# Side-chain changes in a minibinder against SixA

The target is the phosphohistidine phosphatase SixA from Rhodobacterales, or possibly one domain of it. Its site consists largely of loops and mixes positively charged and polar side chains with a few nonpolar surfaces.

Target sequence: MALKLILVRHAKSSWKNLEQADHERPLNKRGCASAEALGTWLRKQKMQPDQVLCSSAVRAQQTYELMGFALDAEVKEGLYHASADVMLRHLQGATGQKVMLVSHNPGISEFAERLARSLPSHDGFLDYPTGATTVFKFKTDTWDDLKFGSGKVKKFVVPRELV

Starting 90-residue minibinder: MDEFRERAERDLEKLEEKSERLYREIERGGGQSFPELVEEAFDEMIDAVVEVLDDLEGFFSREALELKRELQKLFFELDEELEEFRRENR

Backbone model:
């Protein structure tokens, strides 16, 4: 019936290793705790994803893994630092009913803003800090019909509010 | 102004404001809780620097890489000072 998107920016990452390639940068300790809290929160909201599109970055994969869902993510190199338009194209290829997409700023904040039919009142929505998570609802029958501006923001949370 | 510069300027302004607020809190809060206040201020500054680095993660221009390198050095300095402070105040 209604399609839902769980749009996640990876949790807080580590900058302790100066020589580490960006793609390989992992979560920091707070980010790990945040990812676990997000998973718990999503389960309480009855928002278990049935398809997950995840950036290939280590920090993005760790964010999903620590949420504790049994479903394996579809790891997409194209979602690594993807633009909003690239994220839309990936989402338009989805086949699930509750799709999670895990990616990065600045593309993900632009994507969230452009998807929303109307912006929520939460001050953090436009900044989309690490771990920011939005549940969108769409009335379209399939993802390939998805357009910017069509998403109803059902929920938005930042990890600070959960831990 | 491009997206990188707009974000960087906003983030750096917020970082400066937080630094000034935390410094004033330390000045007012001297006394029996002083070591805990200082330690918490360091933790908050480190988190704020990490937050800026994460916000700029998707920019790879020469200017962006240079700013990220400077912020990483600040992170290391704060982390080292916090560790030294902990050793001196156990």
């Amino acid at each position: 019936m209604a399609l839902k998107l769980i749009l996640v920016r990876h949790a807080k990452s580590s900058w302790k290793n100066l020589e580490q390639a960006d793609h390989e940068r992992p979560l920091n300790k707070r980010g790990c705790a945040s990812a676990e809290a997000l998973g718990t929160w999503l389960r309480k909201q009855k928002m278990q994803p049935d398809q997950v599109l995840c950036s290939s970055a280590v920090r993005a994969q760790q964010t999903y893994e620590l949420m504790g869902f049994a479903l394996d993510a579809e790891v997409k190199e194209g979602l690594y630092h993807a633009s909003a338009d690239v994220m839309l194209r990936h989402l338009q290829g989805a086949t699930g009913q509750k799709v999670m997409l895990v990616s990065h700023n600045p593309g993900i904040s632009e994507f969230a803003e452009r998807l929303a039919r109307s912006l929520p009142s939460h001050d953090g929505f436009l900044d989309y800090p690490t771990g920011a998570t939005t549940v969108f609802k769409f009335k379209t029958d399939t993802w390939d019909d998805l357009k910017f501006g069509s998403g109803k923001v059902k929920k938005f949370v930042v990890p600070r509010e959960l831990v | 102004m491009d997206e990188f510069r707009e974000r960087a300027e906003r983030d750096l302004e917020k970082l400066e404001e937080k630094s000034e607020r935390l410094y004033r809190e330390i000045e007012r809060g001297g006394g029996q809780s002083f070591p805990e206040l200082v330690e918490e201020a360091f933790d908050e500054m480190i988190d704020a620097v990490v937050e800026v680095l994460d916000d700029l993660e998707g920019f790879f221009s020469r200017e962006a890489l240079e700013l990220k390198r400077e912020l990483q050095k600040l992170f290391f300095e704060l982390d080292e000072e916090l560790e030294e402070f902990r050793r001196e105040n156990r």

All structures and outcomes here are computed, with each verdict drawn from a predicted interface score and none from a binding measurement. Every variant is compared with the parent sequence, the best design up to that point.

## Variant 1: L53P

Binder L53, in helix 2, rests against target W15. With proline there, predicted affinity decreases sharply, and the binder cannot be placed reliably on the target. Proline lacks the backbone NH that a helix needs, so it probably distorts helix 2 as well as removing a nonpolar contact.

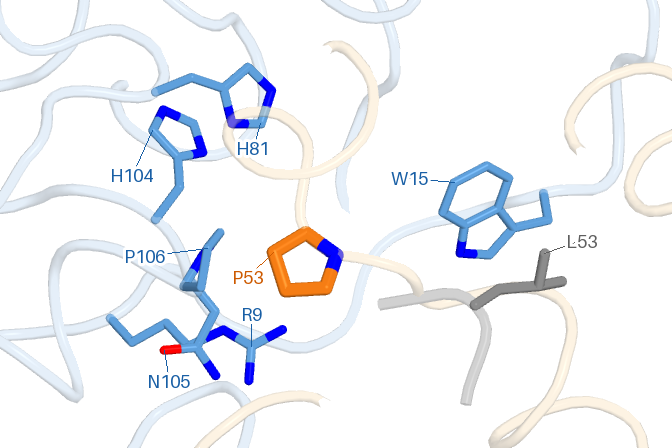
L53P is overlaid on the parent pose near target W15, H81 and P106, with the old side chain gray, the new one orange and target residues blue. Each close-up shows one of several predicted models, with close polar atoms joined by dashes; some don't hold up in repeat predictions, and the text doesn't count them.

## Variant 2: G58Y

Binder G58 lies in a loop and grazes target H81, N105 and P106. The tyrosine variant is inferior by the score. Its ring meets target H81 and P106, but among other shifts, binder F59 leaves target P106 and binder E57 loses its salt bridge to target R9. The added bulk seems to displace neighboring residues.

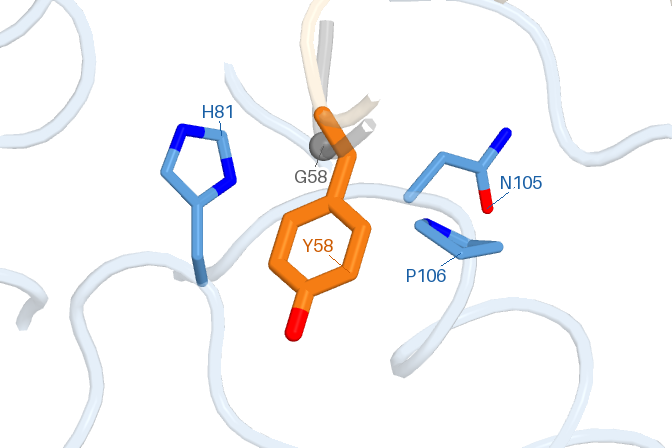
G58Y is shown with target H81, N105 and P106.

## Variant 3: R10I

Binder R10, in helix 1, has only marginal contact with target D127. Isoleucine leaves predicted affinity about level. It makes no lasting target contact, suggesting that the arginine contributes little in this parent.

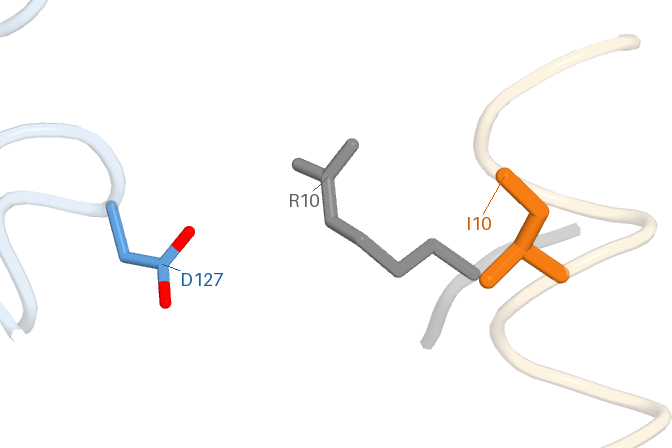
R10I is shown with target D127.

## Variant 4: D54S

Binder D54, in helix 2, hydrogen-bonds to target S13 and W15, forms a salt bridge with R25 and touches T130, while its backbone bonds to target R9. The serine variant is comparable by the score. Only the backbone bond survives, and binder E57 exchanges packing against target H10 for W15. The contacts do not explain why so much loss is tolerated.

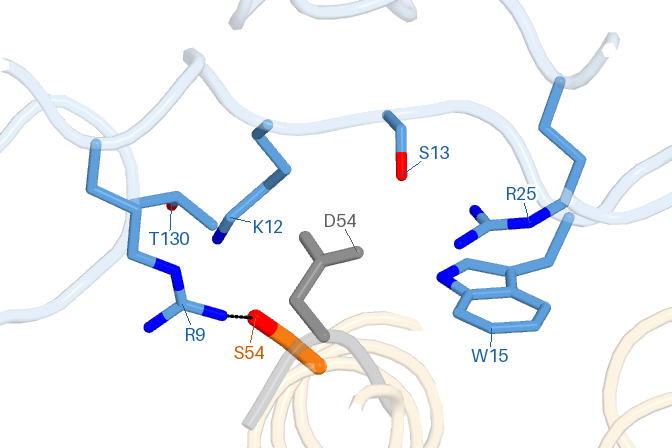
D54S is shown among target R9, S13, W15, R25 and T130.

## Variant 5: Q72W

Binder Q72, in helix 3, lies against target W15 and L18. With tryptophan, predicted affinity is essentially unchanged. The larger side chain meets the same partners, and gains elsewhere, including a salt bridge from binder D43 to target R30, bring no evident benefit.

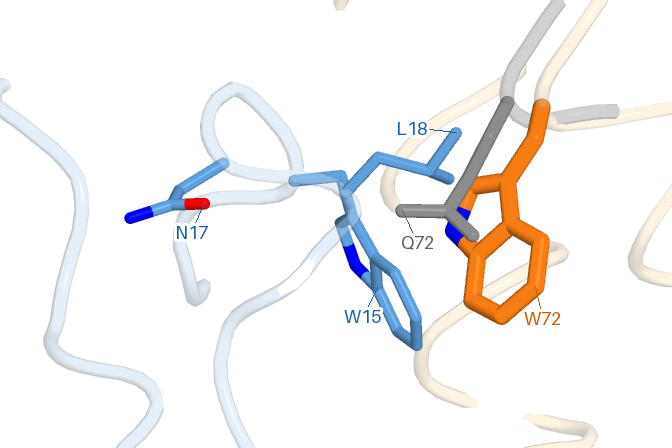
Q72W appears beside target W15, N17 and L18.

## Variant 6: D55S

Binder D55, in helix 2, only brushes target R9, N105 and D127. Serine scores about the same as the parent sequence. It keeps a faint contact with target R9, so the negative charge appears dispensable.

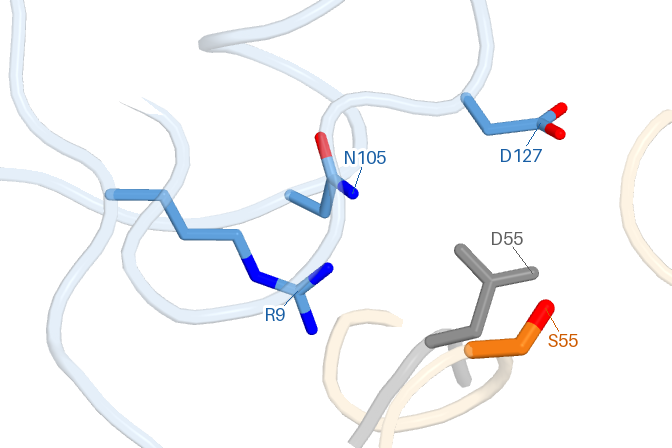
D55S is shown with target R9, N105 and D127.

## Variant 7: E57W

Binder E57, in helix 2, forms salt bridges with target R9, R25 and R59, hydrogen-bonds to H10 and the N105 backbone, and touches H81 and H104. Predicted affinity decreases with tryptophan. The new ring contacts target W15 and D22, the pose shifts, and binder D54 loses its backbone bond to target R9. Tryptophan is probably too large for the polar pocket that glutamate occupies.

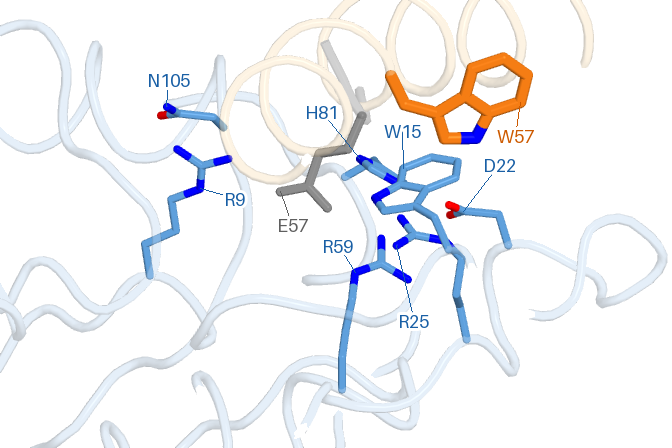
E57W is shown among target R9, W15, D22, R25 and R59.

## Variant 8: D54Q

This change puts glutamine in place of binder D54, which links helix 2 to target S13, W15 and R25. The variant is inferior by the score. Glutamine keeps the bonds to target R9 and S13 and touches K12 and T130, but loses the W15 bond and R25 salt bridge. Since serine is tolerated without those interactions, the extra length is a likelier cause than lost charge alone.

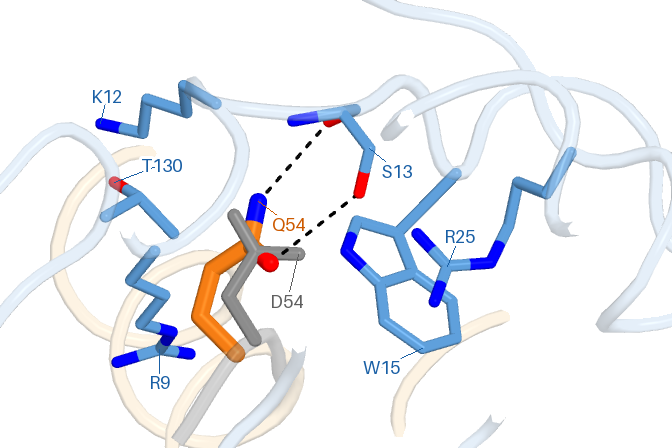
D54Q appears with target K12, S13, W15, R25 and T130.

## Variant 9: D47N

Binder D47, in helix 2, makes a salt bridge with target R30. Predicted affinity holds roughly steady with asparagine. Contact with R30 becomes faint, while binder D54 gains a salt bridge to target K12 that may compensate.

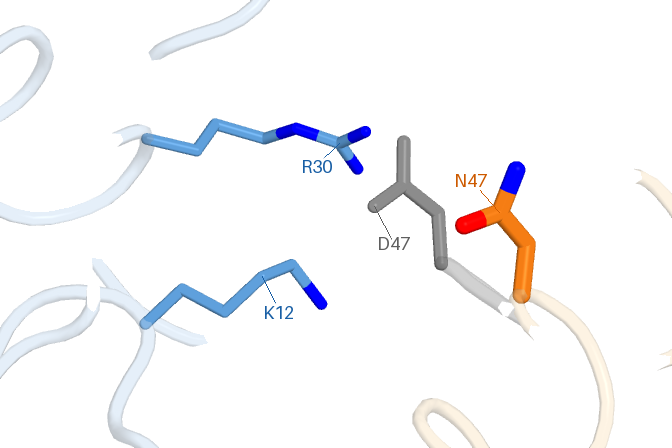
D47N is shown with target K12 and R30.

## Variant 10: D55Y

Tyrosine replaces binder D55, which sits at the edge of contact with target R9, N105 and D127. Predicted affinity decreases. The ring finds no stable partner, and binder R7, V50 and D54 lose contacts with target S109, W15 and S13, respectively. A bulky residue here may unsettle the surrounding interface.

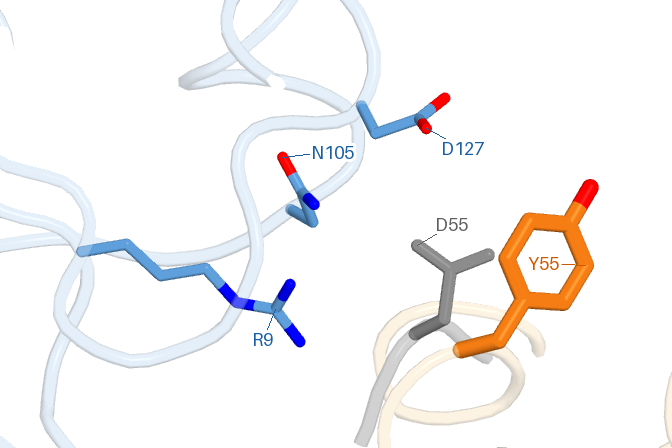
D55Y is shown with target R9, N105 and D127.

## Variant 11: Q32K

Binder Q32 occupies a loop with no persistent target contact. The lysine variant is on par with the parent by the score. Lysine also makes no contact, as expected this far from the site.

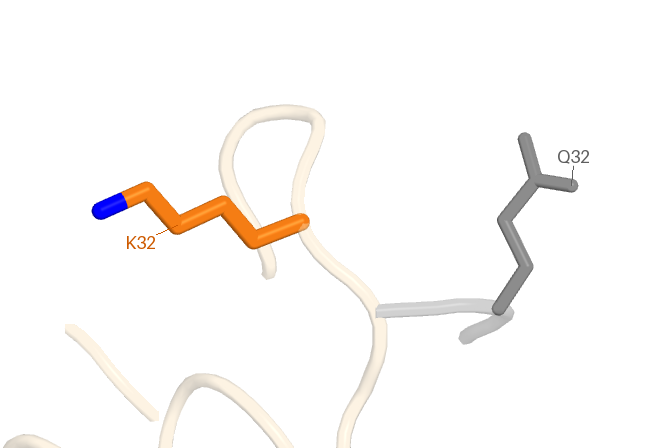
Q32K is shown with the parent binder overlaid on the new pose and no target residue near enough to draw.

## Variant 12: D55L

Leucine takes the place of binder D55 and its glancing contacts with target R9, N105 and D127. By the score, this variant is inferior. Leucine does not engage the target, and the same neighboring contacts disappear as with tyrosine. Large, mostly nonpolar side chains seem poorly suited to this polar patch.

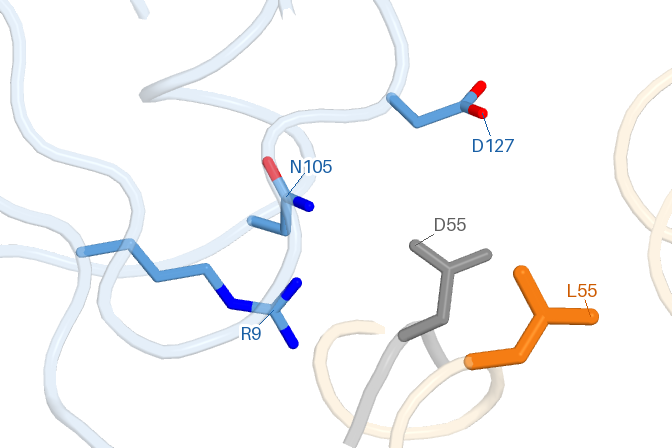
D55L is shown with target R9, N105 and D127.

## Variant 13: F60H

Binder F60, in a loop, leans on target D22 and H81. Histidine makes little difference to predicted affinity. It only skims H81, but new contacts elsewhere, such as a salt bridge from binder R10 to target D127, may offset the loss.

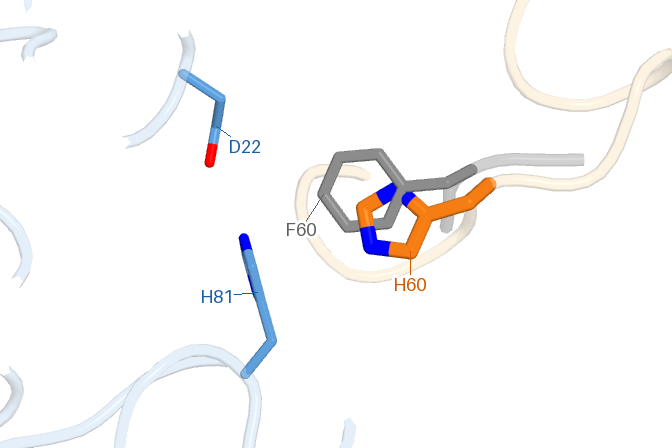
F60H appears beside target D22 and H81.

## Variant 14: D55N

The parent is still the starting design, in which binder D55 lies loosely against target R9, N105 and D127. With asparagine, predicted affinity increases, and this variant becomes the parent sequence.

Binder N55 hydrogen-bonds to target R9. Binder E51 gains a salt bridge to that arginine and binder D47 engages target K12, although binder V50 leaves target W15 and binder E57 loses its bridge to target R25. Removing the charge seems insufficient, because serine does so without benefit. The likely advantage is a neutral side chain that keeps aspartate's size and can still reach a hydrogen-bond partner.

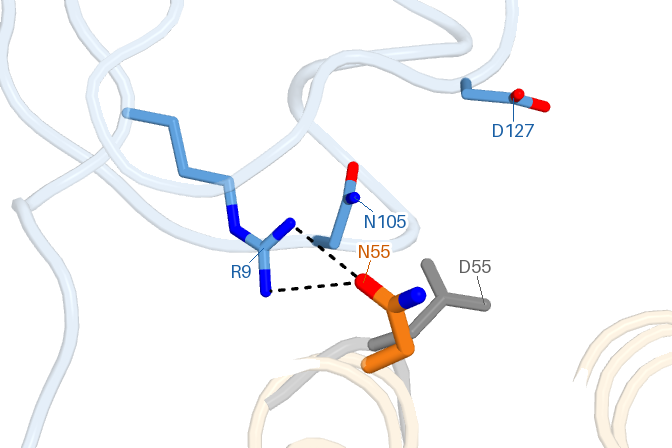
D55N is shown with target R9, N105 and D127.

## Variant 15: D47P

In the new parent, binder D47 forms salt bridges with target K12 and R30, and its backbone bonds to K12. The proline variant is far inferior by the score. Only packing against R30 remains. Because asparagine is tolerated here in the earlier parent, distortion of helix 2 probably adds to the cost of the lost polar contacts.

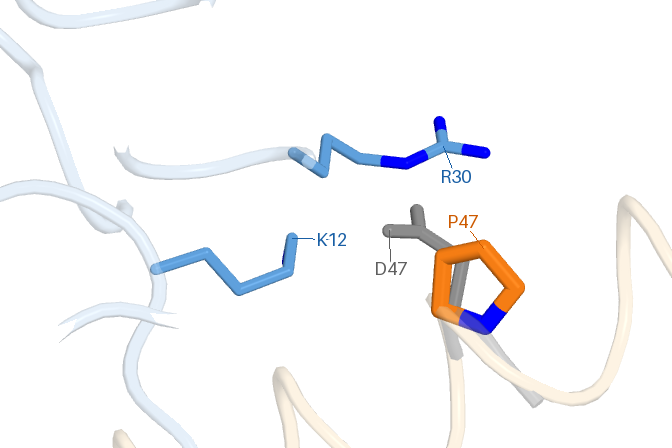
D47P is shown with target K12 and R30.

## Variant 16: D54S

Binder D54, now next to N55, still contacts target R9, S13, W15, R25 and T130. On changing it to serine, predicted affinity decreases greatly. Again only the backbone bond to R9 remains, and binder E57 loses contacts with target H10 and H104 while gaining others with W15 and R25.

The same change is neutral in the starting design, so its effect depends on binder position 55. The arrangement formed with N55 may rely more heavily on D54 as an anchor.

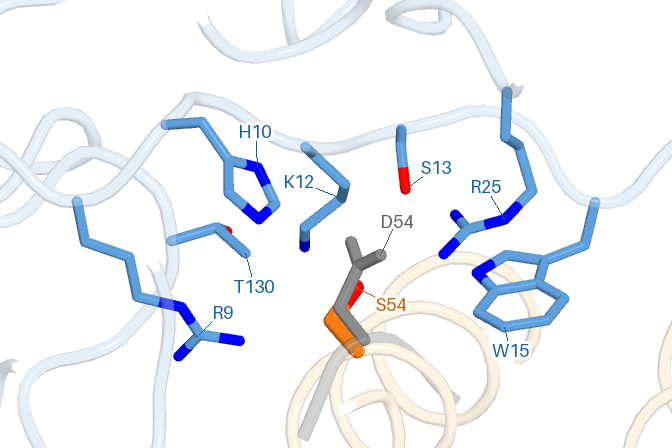
D54S is shown among target R9, H10, S13, W15 and R25.

## Variant 17: D54F

Phenylalanine replaces binder D54, the polar partner of target S13, W15 and R25. The variant is markedly inferior by the score, and no dependable bound arrangement emerges. The ring cannot supply aspartate's hydrogen bonds or charge, and it is probably too big for the space.

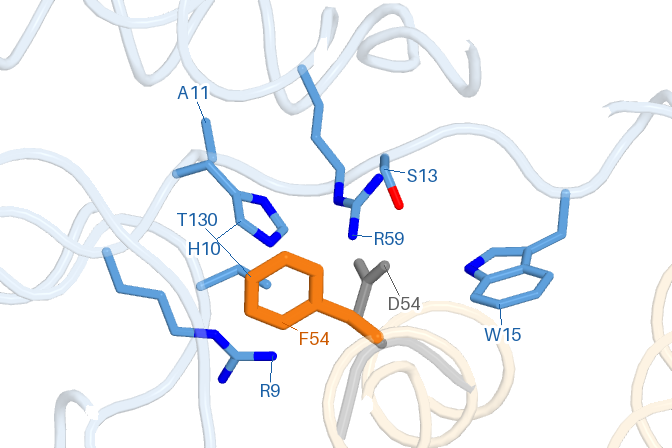
D54F is overlaid on the parent pose near target R9, S13, W15 and T130.

## Variant 18: E57A

In this parent, binder E57 forms salt bridges with target R9 and R59, hydrogen-bonds to H10, H104 and the N105 backbone, and touches H81. The alanine variant is superior by the score and becomes the parent sequence.

Binder A57 sits against target W15. Binder N55 gains a hydrogen bond to target N105 and binder F75 reaches target W15, while binder F60 leaves target D22. Burying glutamate means stripping water from its charge, a cost its contacts may not repay. Alanine avoids that cost and favors a helix without the bulk of tryptophan, which was tested in the earlier parent.

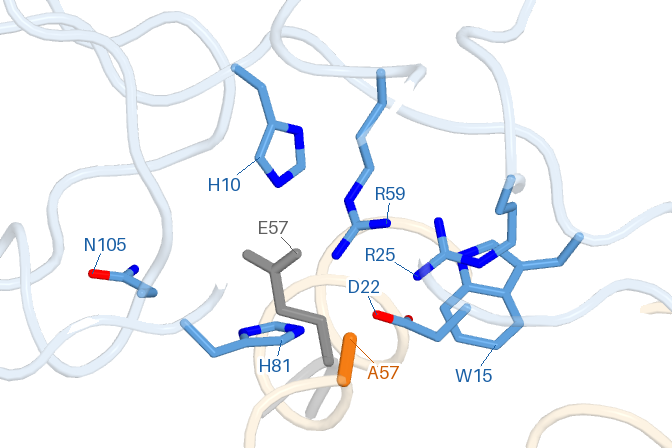
E57A is shown among target H10, W15, R59, H81 and N105.

## The final design

The best design carries D55N and E57A. It is far superior to the start by the score, and its interface is predicted with confidence.

Final sequence: MDEFRERAERDLEKLEEKSERLYREIERGGGQSFPELVEEAFDEMIDAVVEVLDNLAGFFSREALELKRELQKLFFELDEELEEFRRENR

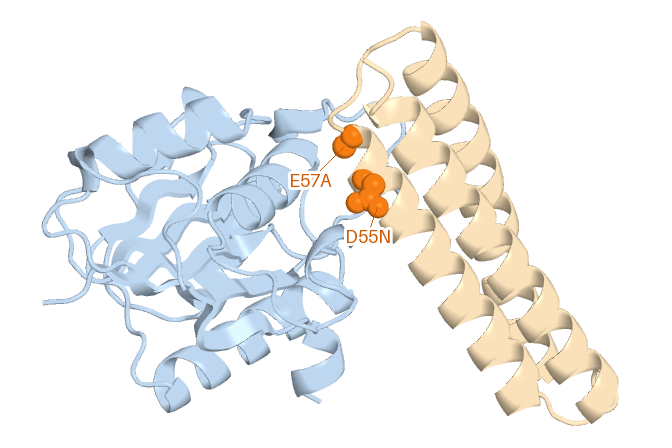
The whole complex shows the target in pale blue and the binder in pale orange, with the D55N and E57A side chains as orange spheres.

## What the predictions favor against SixA

Binder helix 2 carries the center of the modelled interface, presenting acidic side chains to a basic surface. Binder D47 pairs with target K12 and R30, and binder E51 with target R9 and K12. Binder D54 bonds to target S13, W15 and R25, and aspartate is strongly favored there once N55 is present. The predictions prefer a compact neutral amide at binder position 55, facing target R9 and N105, and small alanine at position 57.

Around this center, binder V50, L53, A57, Q72 and F75 form a mostly nonpolar surface against target W15. Binder F76 covers target K16 and L18, while binder F59 and F60 meet target P106 and H81, respectively. In helix 1, basic binder R10 and K14 pair with target D127. Several of these positions are untested, and the changes tried at binder positions 10, 60 and 72 are neutral in the starting design.

The predictions disfavor proline at binder positions 47 and 53, and larger side chains at 54, 55, 57 and 58. They also caution against judging a residue by its contacts alone: the well-connected binder E57 is better replaced by alanine, and a change tolerated in one parent can be costly in the next.